Engineer: The target is a Roadblock/LAMTOR2 domain-containing protein from Gemmatimonadetes: MRTGAFEDLLNQVMRFPGVRGALVVAIRDGLVVDGRVHVGVHGEAVAALAASLYRRACRATGAKRGQGRTLELDAEEGRILIAGKDDLALMAVLERRANAGQARLAVRRAAQKLGKTGRE

The starting design is a 73-residue minibinder: MYTLIGQVVSKDGNEAIYEFYLIDPEGNQIYLRFEIEIEKPIKDEESIEKYKKKLLKLAKYITKIDFDKIFPK

The two are predicted to dock like this:
């Protein structure tokens, strides 16, 4: 059983204050590869949105696959952080009042480890 | 109607940060920050104008998102 392949990375992000969910998402199609969410978080819906937003931002800016990329979206209802590595992204769903700066660093650091895992 | 305020910052030739805010007449704010690694600074006026048009399309997409269906209440 490989349902916990990203368990350590997800748990590290989930422990950060204000994080309501952490997900590994396939960027191309928005499908959840692995994830942890609190009650009330619609993991599949937020993952689909995050992947679409990330792809659109990459197109708008010309960002290439090999470039490190981090996206933050802040709305009244909450915050989404996304850090991509190759075909995968690690994302976090945050409460509105969470400290996005520190969470952004945690998400970016964890996303760098996605490439290490995927290189095996 | 949203007011769009945005910028692109190139840091030391290593990073570009695309940042913009959408503010509606009711005072609701949505903002996005997109950071990428770059090999050289963004200096080309034509490329910057091209990005502005694409960023406007991204902003319009964002204004149509139903955040109530995404986040817990």
């Amino acid at each position: 059983m490989r349902t916990g392949a990203f368990e350590d990375l997800l748990n590290q992000v989930m422990r950060f204050p204000g994080v309501r969910g952490a997900l590994v998402v396939a960027i191309r199609d928005g499908l959840v590869v692995d994830g942890r969410v609190h009650v009330g978080v619609h993991g599949e819906a937020v993952a689909a949105l995050a992947a679409s937003l990330y792809r659109r931002a990459c197109r708008a800016t010309g960002a290439k696959r090999g470039q490190g990329r981090t996206l933050e979206l802040d709305a009244e209802e909450g915050r989404i952080l996304i850090a991509g590595k190759d075909d995968l992204a690690l994302m976090a769903v945050l409460e509105r009042r969470a400290n996005a700066g520190q969470a952004r660093l945690a998400v970016r650091r964890a996303a760098q480890k996605l490439g290490k895992t995927g290189r095996e | 109607m949203y007011t769009l305020i945005g910028q692109v910052v190139s840091k030391d030739g290593n990073e570009a940060i695309y940042e913009f805010y959408l503010i509606d007449p009711e005072g609701n704010q949505i903002y996005l920050r997109f950071e990428i690694e770059i090999e050289k600074p963004i200096k080309d006026e034509e490329s910057i104008e091209k990005y502005k048009k694409k960023l406007l399309k991204l902003a319009k997409y964002i204004t149509k998102i139903d955040f109530d269906k995404i986040f817990p209440k």

Where does it sit?

Analyst: Its third strand pairs with the target's backbone from G68 to D74. Its first helix covers target L53, A57 and T61, while its second reaches target V46, L49 and E77. All structures and outcomes here come from computation, not experiment.

Engineer: The first round is Y61L/F67L/P72H. Binder Y61 hydrogen-bonds to target S52, F67 meets target L73, A75 and E77, and P72 touches target G40 and V41. Is the change neutral for binding?

Analyst: No, it's predicted to be beneficial, and becomes the parent, the design that mutations build on. L61 lies against target L53, R56 and A57, L67 makes little contact, and H72 reaches target E77. Leucine may fit that largely nonpolar helix face better, though no mutation is isolated.

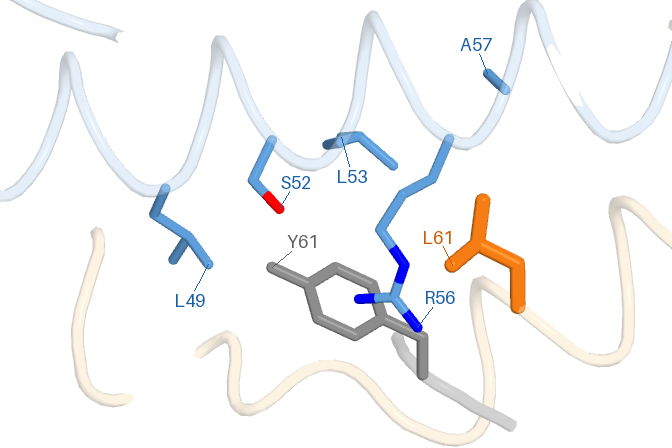
Y61L near target S52, L53 and R56, with the old side chain gray, the new one orange and target residues blue. The close-ups each come from a single predicted structure, whose polar contacts are dashed; the text goes by what most predictions agree on, which may be fewer bonds.

Engineer: In F34Y/E35L/I70L, binder F34 starts among target Y54, A57, C58 and L71, E35 pairs with target R108, and I70 touches target L49. True or false: this would cost binding.

Analyst: True, predicted binding falls, so the parent stays. Y34 hydrogen-bonds to target T61 but leaves Y54 and C58, L35 loses the salt bridge, and L70 adds target A45. A hydroxyl may suit that mostly nonpolar pocket poorly.

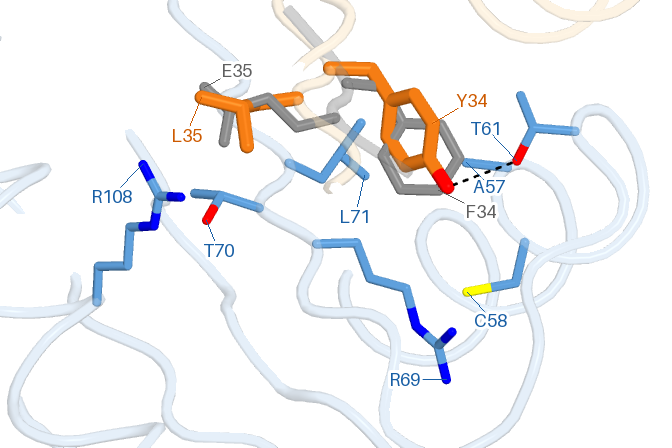
F34Y/E35L near target C58, T61 and R108.

Engineer: Binder I30 grazes target L73, E37 bonds to target Q67's backbone, and F71 covers target E77 through I80. Does I30F/E37Q/F71D bind better or worse?

Analyst: Far worse, by prediction. F30 meets target L73 and Q37 bonds to target G68, but D71 has no stable contact. Replacing a ring with a negative charge beside target E77 is a likely cause.

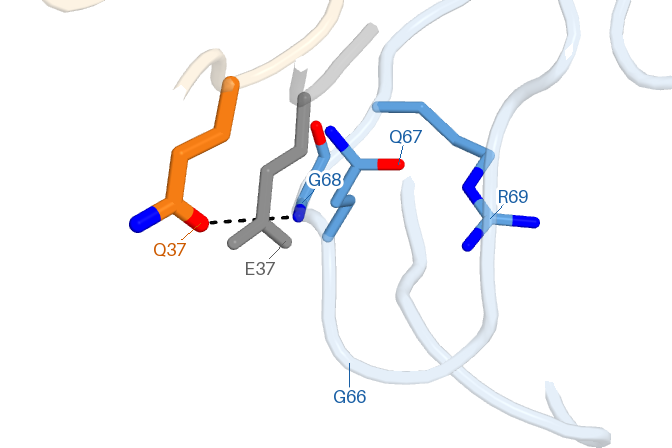
E37Q near target Q67, G68 and R69.

Engineer: Binder Y18 rests on target T61, E35 pairs with target R108, and terminal K73 skims target H42. True or false: Y18F/E35L/K73Q would outperform the parent.

Analyst: True in the predictions, and it becomes the parent. Q73 gains a backbone hydrogen bond to target G40 and lies against V41 and H42. F18 eases off target T61, and L35 keeps the backbone bond to target T70. A better anchored tail may outweigh the lost salt bridge.

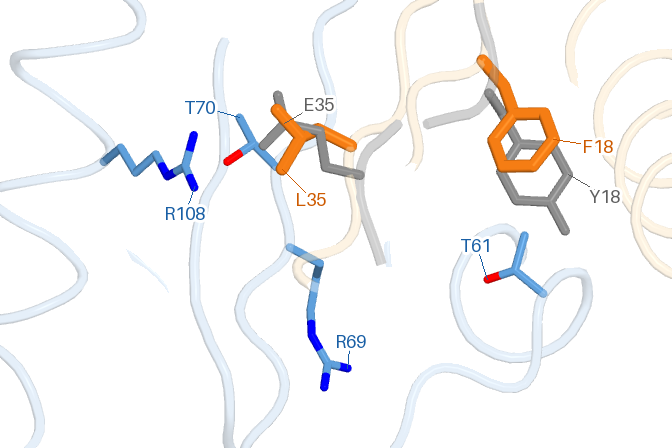
Y18F/E35L near target T61, T70 and R108.

Engineer: Binder I30 grazes target L73, L32 contacts target L71, and K57 has no steady partner. Is I30V/L32I/K57P predicted to be an improvement?

Analyst: No, a step backward. V30 stays peripheral, I32 shifts to target L73, and binder F34 loses several contacts. P57 also has no steady partner, but proline lacks a backbone NH and probably disturbs the first helix.

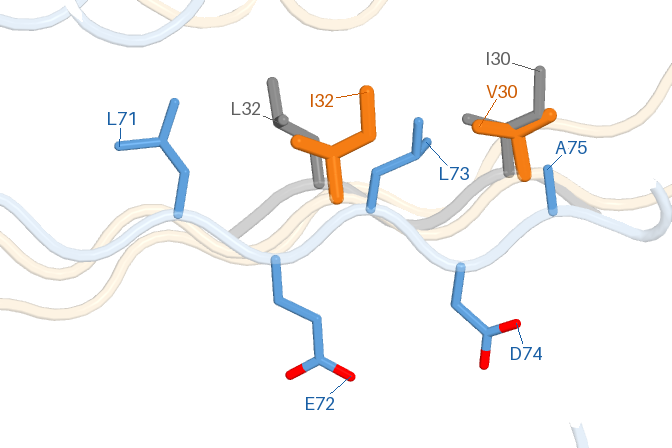
I30V/L32I near target L71 and L73.

Engineer: Binder L35 bonds to target T70's backbone, Y51 leans on target T61, and L61 now only brushes target R56. Is L35A/Y51R/L61I neutral?

Analyst: No, it's computed to be detrimental. A35 and I61 keep those contacts, and R51 bonds to target T61's backbone. Elsewhere, binder E37 loses a salt bridge to target R108, and backbone bonds to target G40 and H42 disappear, so the cost may be indirect.

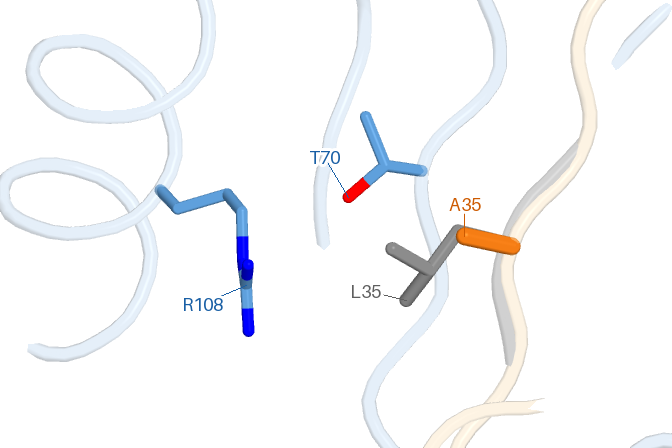
L35A near target T70 and R108.

Engineer: Binder E15 pairs with target R108, while L35 and Q73 bond to the target backbone at T70 and G40. True or false: E15P/L35F/Q73M would cost binding.

Analyst: True, modelled binding drops, and the pose shifts. P15 loses the salt bridge, F35 pairs with target E72, and M73 retains only target H42. With binder R33 now bonded to target D74, the strand appears to slip by two residues.

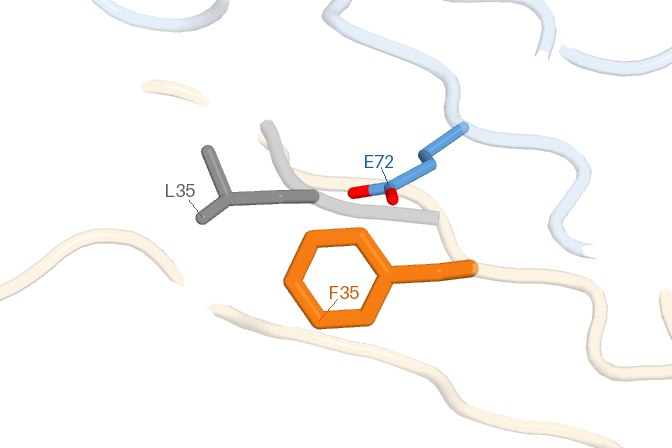
L35F near target E72, with the old binder overlaid on the new pose.

Engineer: Binder L32 touches target L71, L55 covers target A57, A60 and T61, and Q73 holds target G40. Does L32Y/L55W/Q73V bind better or worse?

Analyst: Far worse, as modelled. Y32 adds target L73, but W55 loses steady contact and V73 only skims target H42. Tryptophan may be too bulky between the helices, and the looser tail could add to the loss.

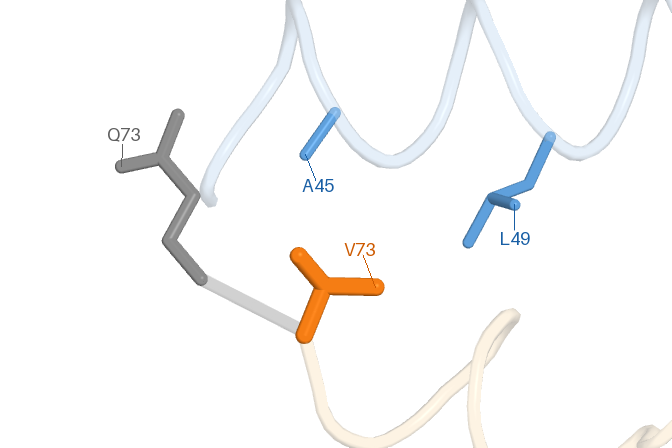
Q73V with target A45 and L49, the old binder overlaid on the new pose.

Engineer: Binder E15 pairs with target R108, and both L67 and H72 touch target E77. True or false: E15R/L67R/H72E would outperform the parent.

Analyst: False, it's expected to underperform. R67 gains a salt bridge to target E77, but E72 disengages and R15 sits close to target R108. Repulsion between those arginines may outweigh the new pair.

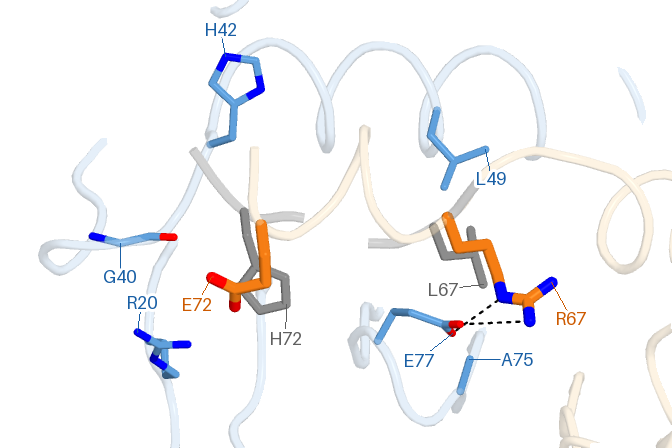
L67R/H72E near target H42, A75 and E77.

Engineer: Binder L32 touches target L71, E37 holds target Q67, G68 and R108, and F71 sits against target V46 and I80. Is L32I/E37Y/F71L predicted to improve on the parent?

Analyst: No, it's a setback. I32 and Y37 make only glancing contacts, and L71 leaves target V46 and I80, although its backbone bonds to target R20. Both the glutamate's charge and the ring's reach are plausibly missed.

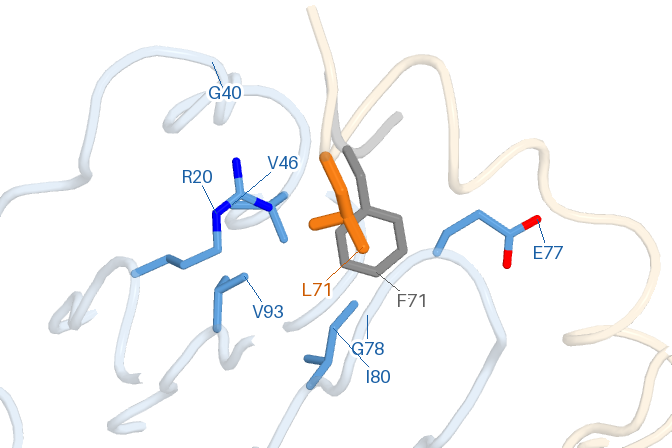
F71L near target R20, V46, E77 and I80.

Engineer: Binder E15 pairs with target R108, F34 fills the pocket around target C58 and T61, and L61 brushes target R56. Is E15I/F34M/L61I neutral?

Analyst: No, it's predicted to be strongly detrimental. I15 loses the salt bridge, M34 keeps only target A57 and L71, and I61 changes little. Flexible methionine probably fills the pocket less well than a flat ring.

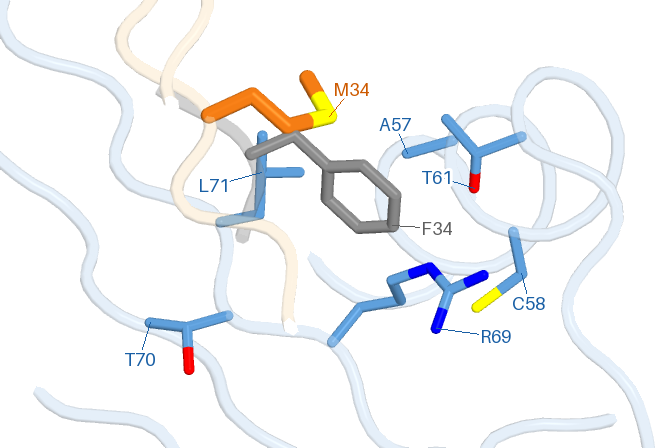
F34M near target A57, C58, T61 and L71.

Engineer: Binder I30 grazes target L73, I62 meets target L53 and L73, and H72 touches target E77. True or false: I30V/I62L/H72G would cost binding.

Analyst: True, computed binding weakens. L62 adds target L49, but V30 loses contact and G72 only skims target G40. Binder D68 also approaches target E77, so a floppier tail and repulsion may contribute.

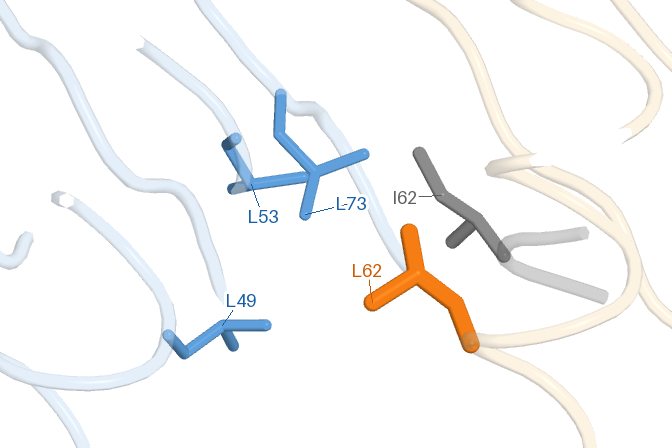
I62L near target L49, L53 and L73.

Engineer: In the binder's second helix, D68 brushes target E77, K69 brushes target H42, and I70 covers target A45, V46 and L49. Does D68E/K69E/I70R bind better or worse?

Analyst: Worse, by prediction. E68 stays marginal, E69 loses contact, and R70 keeps only target L49. That nonpolar patch likely disfavors a charged side chain.

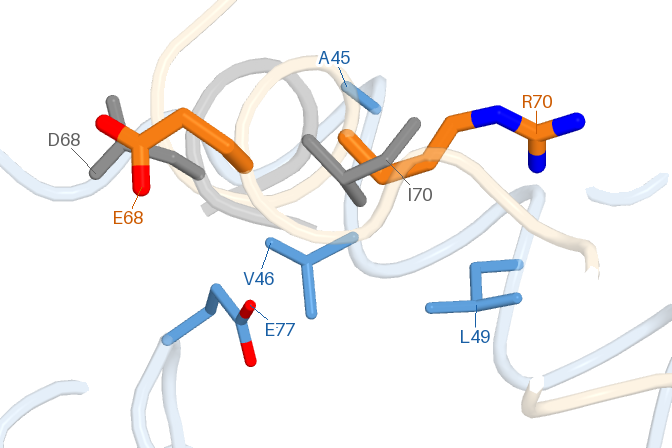
D68E/I70R near target A45, V46, L49 and E77.

Engineer: Binder L58 rests on target L53, R56 and A57, I70 covers that same nonpolar patch, and H72 touches target E77. True or false: L58Y/I70L/H72N would outperform the parent.

Analyst: False, it's expected to fall far short. Y58 retains only target R56, L70 keeps the patch, and N72 scarcely reaches target E77. Tyrosine may be too large where the helices meet.

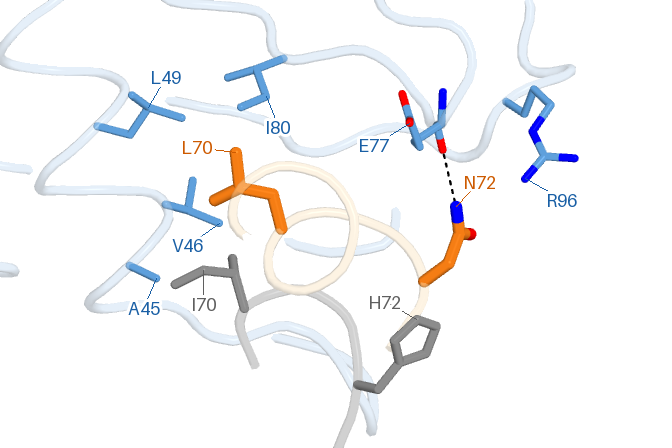
I70L/H72N near target V46, L49 and E77, with the old binder overlaid on the new pose.

Engineer: Binder F18 skims target T61, I30 grazes target L73, and I70 covers target A45, V46 and L49. Is F18L/I30F/I70V predicted to be an improvement?

Analyst: No, a large step backward. L18 loses contact, yet F30 meets target L73 and A75, and V70 keeps its partners. Binder E37 loses its salt bridge, but the contacts don't readily explain so large a drop.

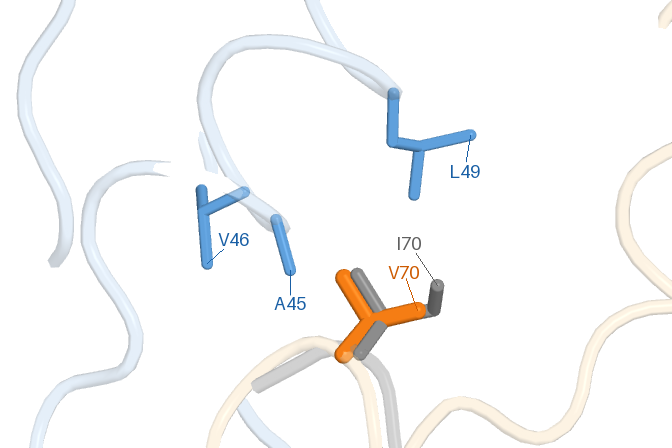
I70V near target A45, V46 and L49.

Engineer: Binder L35 bonds to target T70's backbone, I70 covers target A45, V46 and L49, and H72 touches target E77. Is L35E/I70V/H72G neutral?

Analyst: No, it's modelled as detrimental. E35 regains its salt bridge to target R108 as binder E37 loses its own. V70 leaves target A45, and G72 leaves target E77. The exchanged bridge may add little while packing thins.

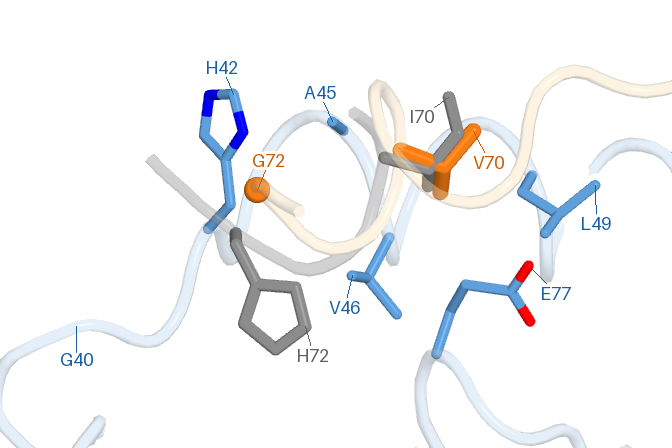
I70V/H72G near target H42, A45, V46 and E77.

Engineer: Which design is best overall?

Analyst: The round four design, carrying Y18F/E35L/Y61L/F67L/P72H/K73Q, which is predicted to bind far better than the start: MYTLIGQVVSKDGNEAIFEFYLIDPEGNQIYLRFLIEIEKPIKDEESIEKYKKKLLKLAKLITKIDLDKIFHQ

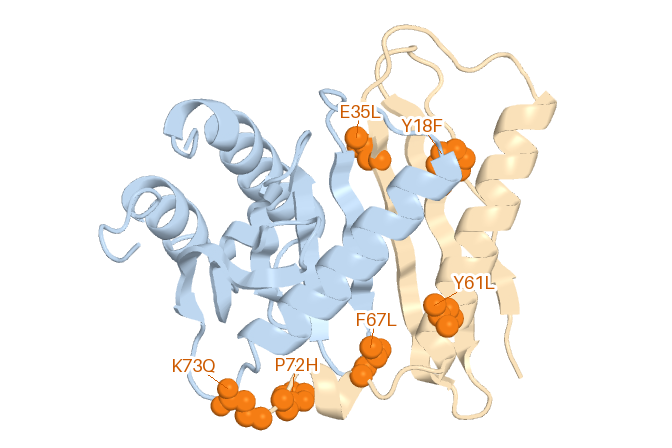
The final complex, target pale blue and binder pale orange, with side chains that differ from the start as orange spheres.

Engineer: What does this target want from a binder?

Analyst: Because mutations come in groups, individual preferences are inferences. The predictions favor backbone pairing through binder positions 31, 33, 35 and 37, with phenylalanine at 34 between the target's helix and strand. They favor aliphatic side chains at binder 55, 58 and 62 against that helix, isoleucine at 70 on the nonpolar patch, and phenylalanine at 71 reaching target V46 and I80. Binder glutamates at 15 and 37 complement target R108, while binder H72 and Q73 hold the tail against the target's loops.

They disfavor variants with charges at binder 70 or 71, arginine facing target R108, bulky rings at binder 55 or 58, proline within the binder's first helix or second strand, and glycine in its tail.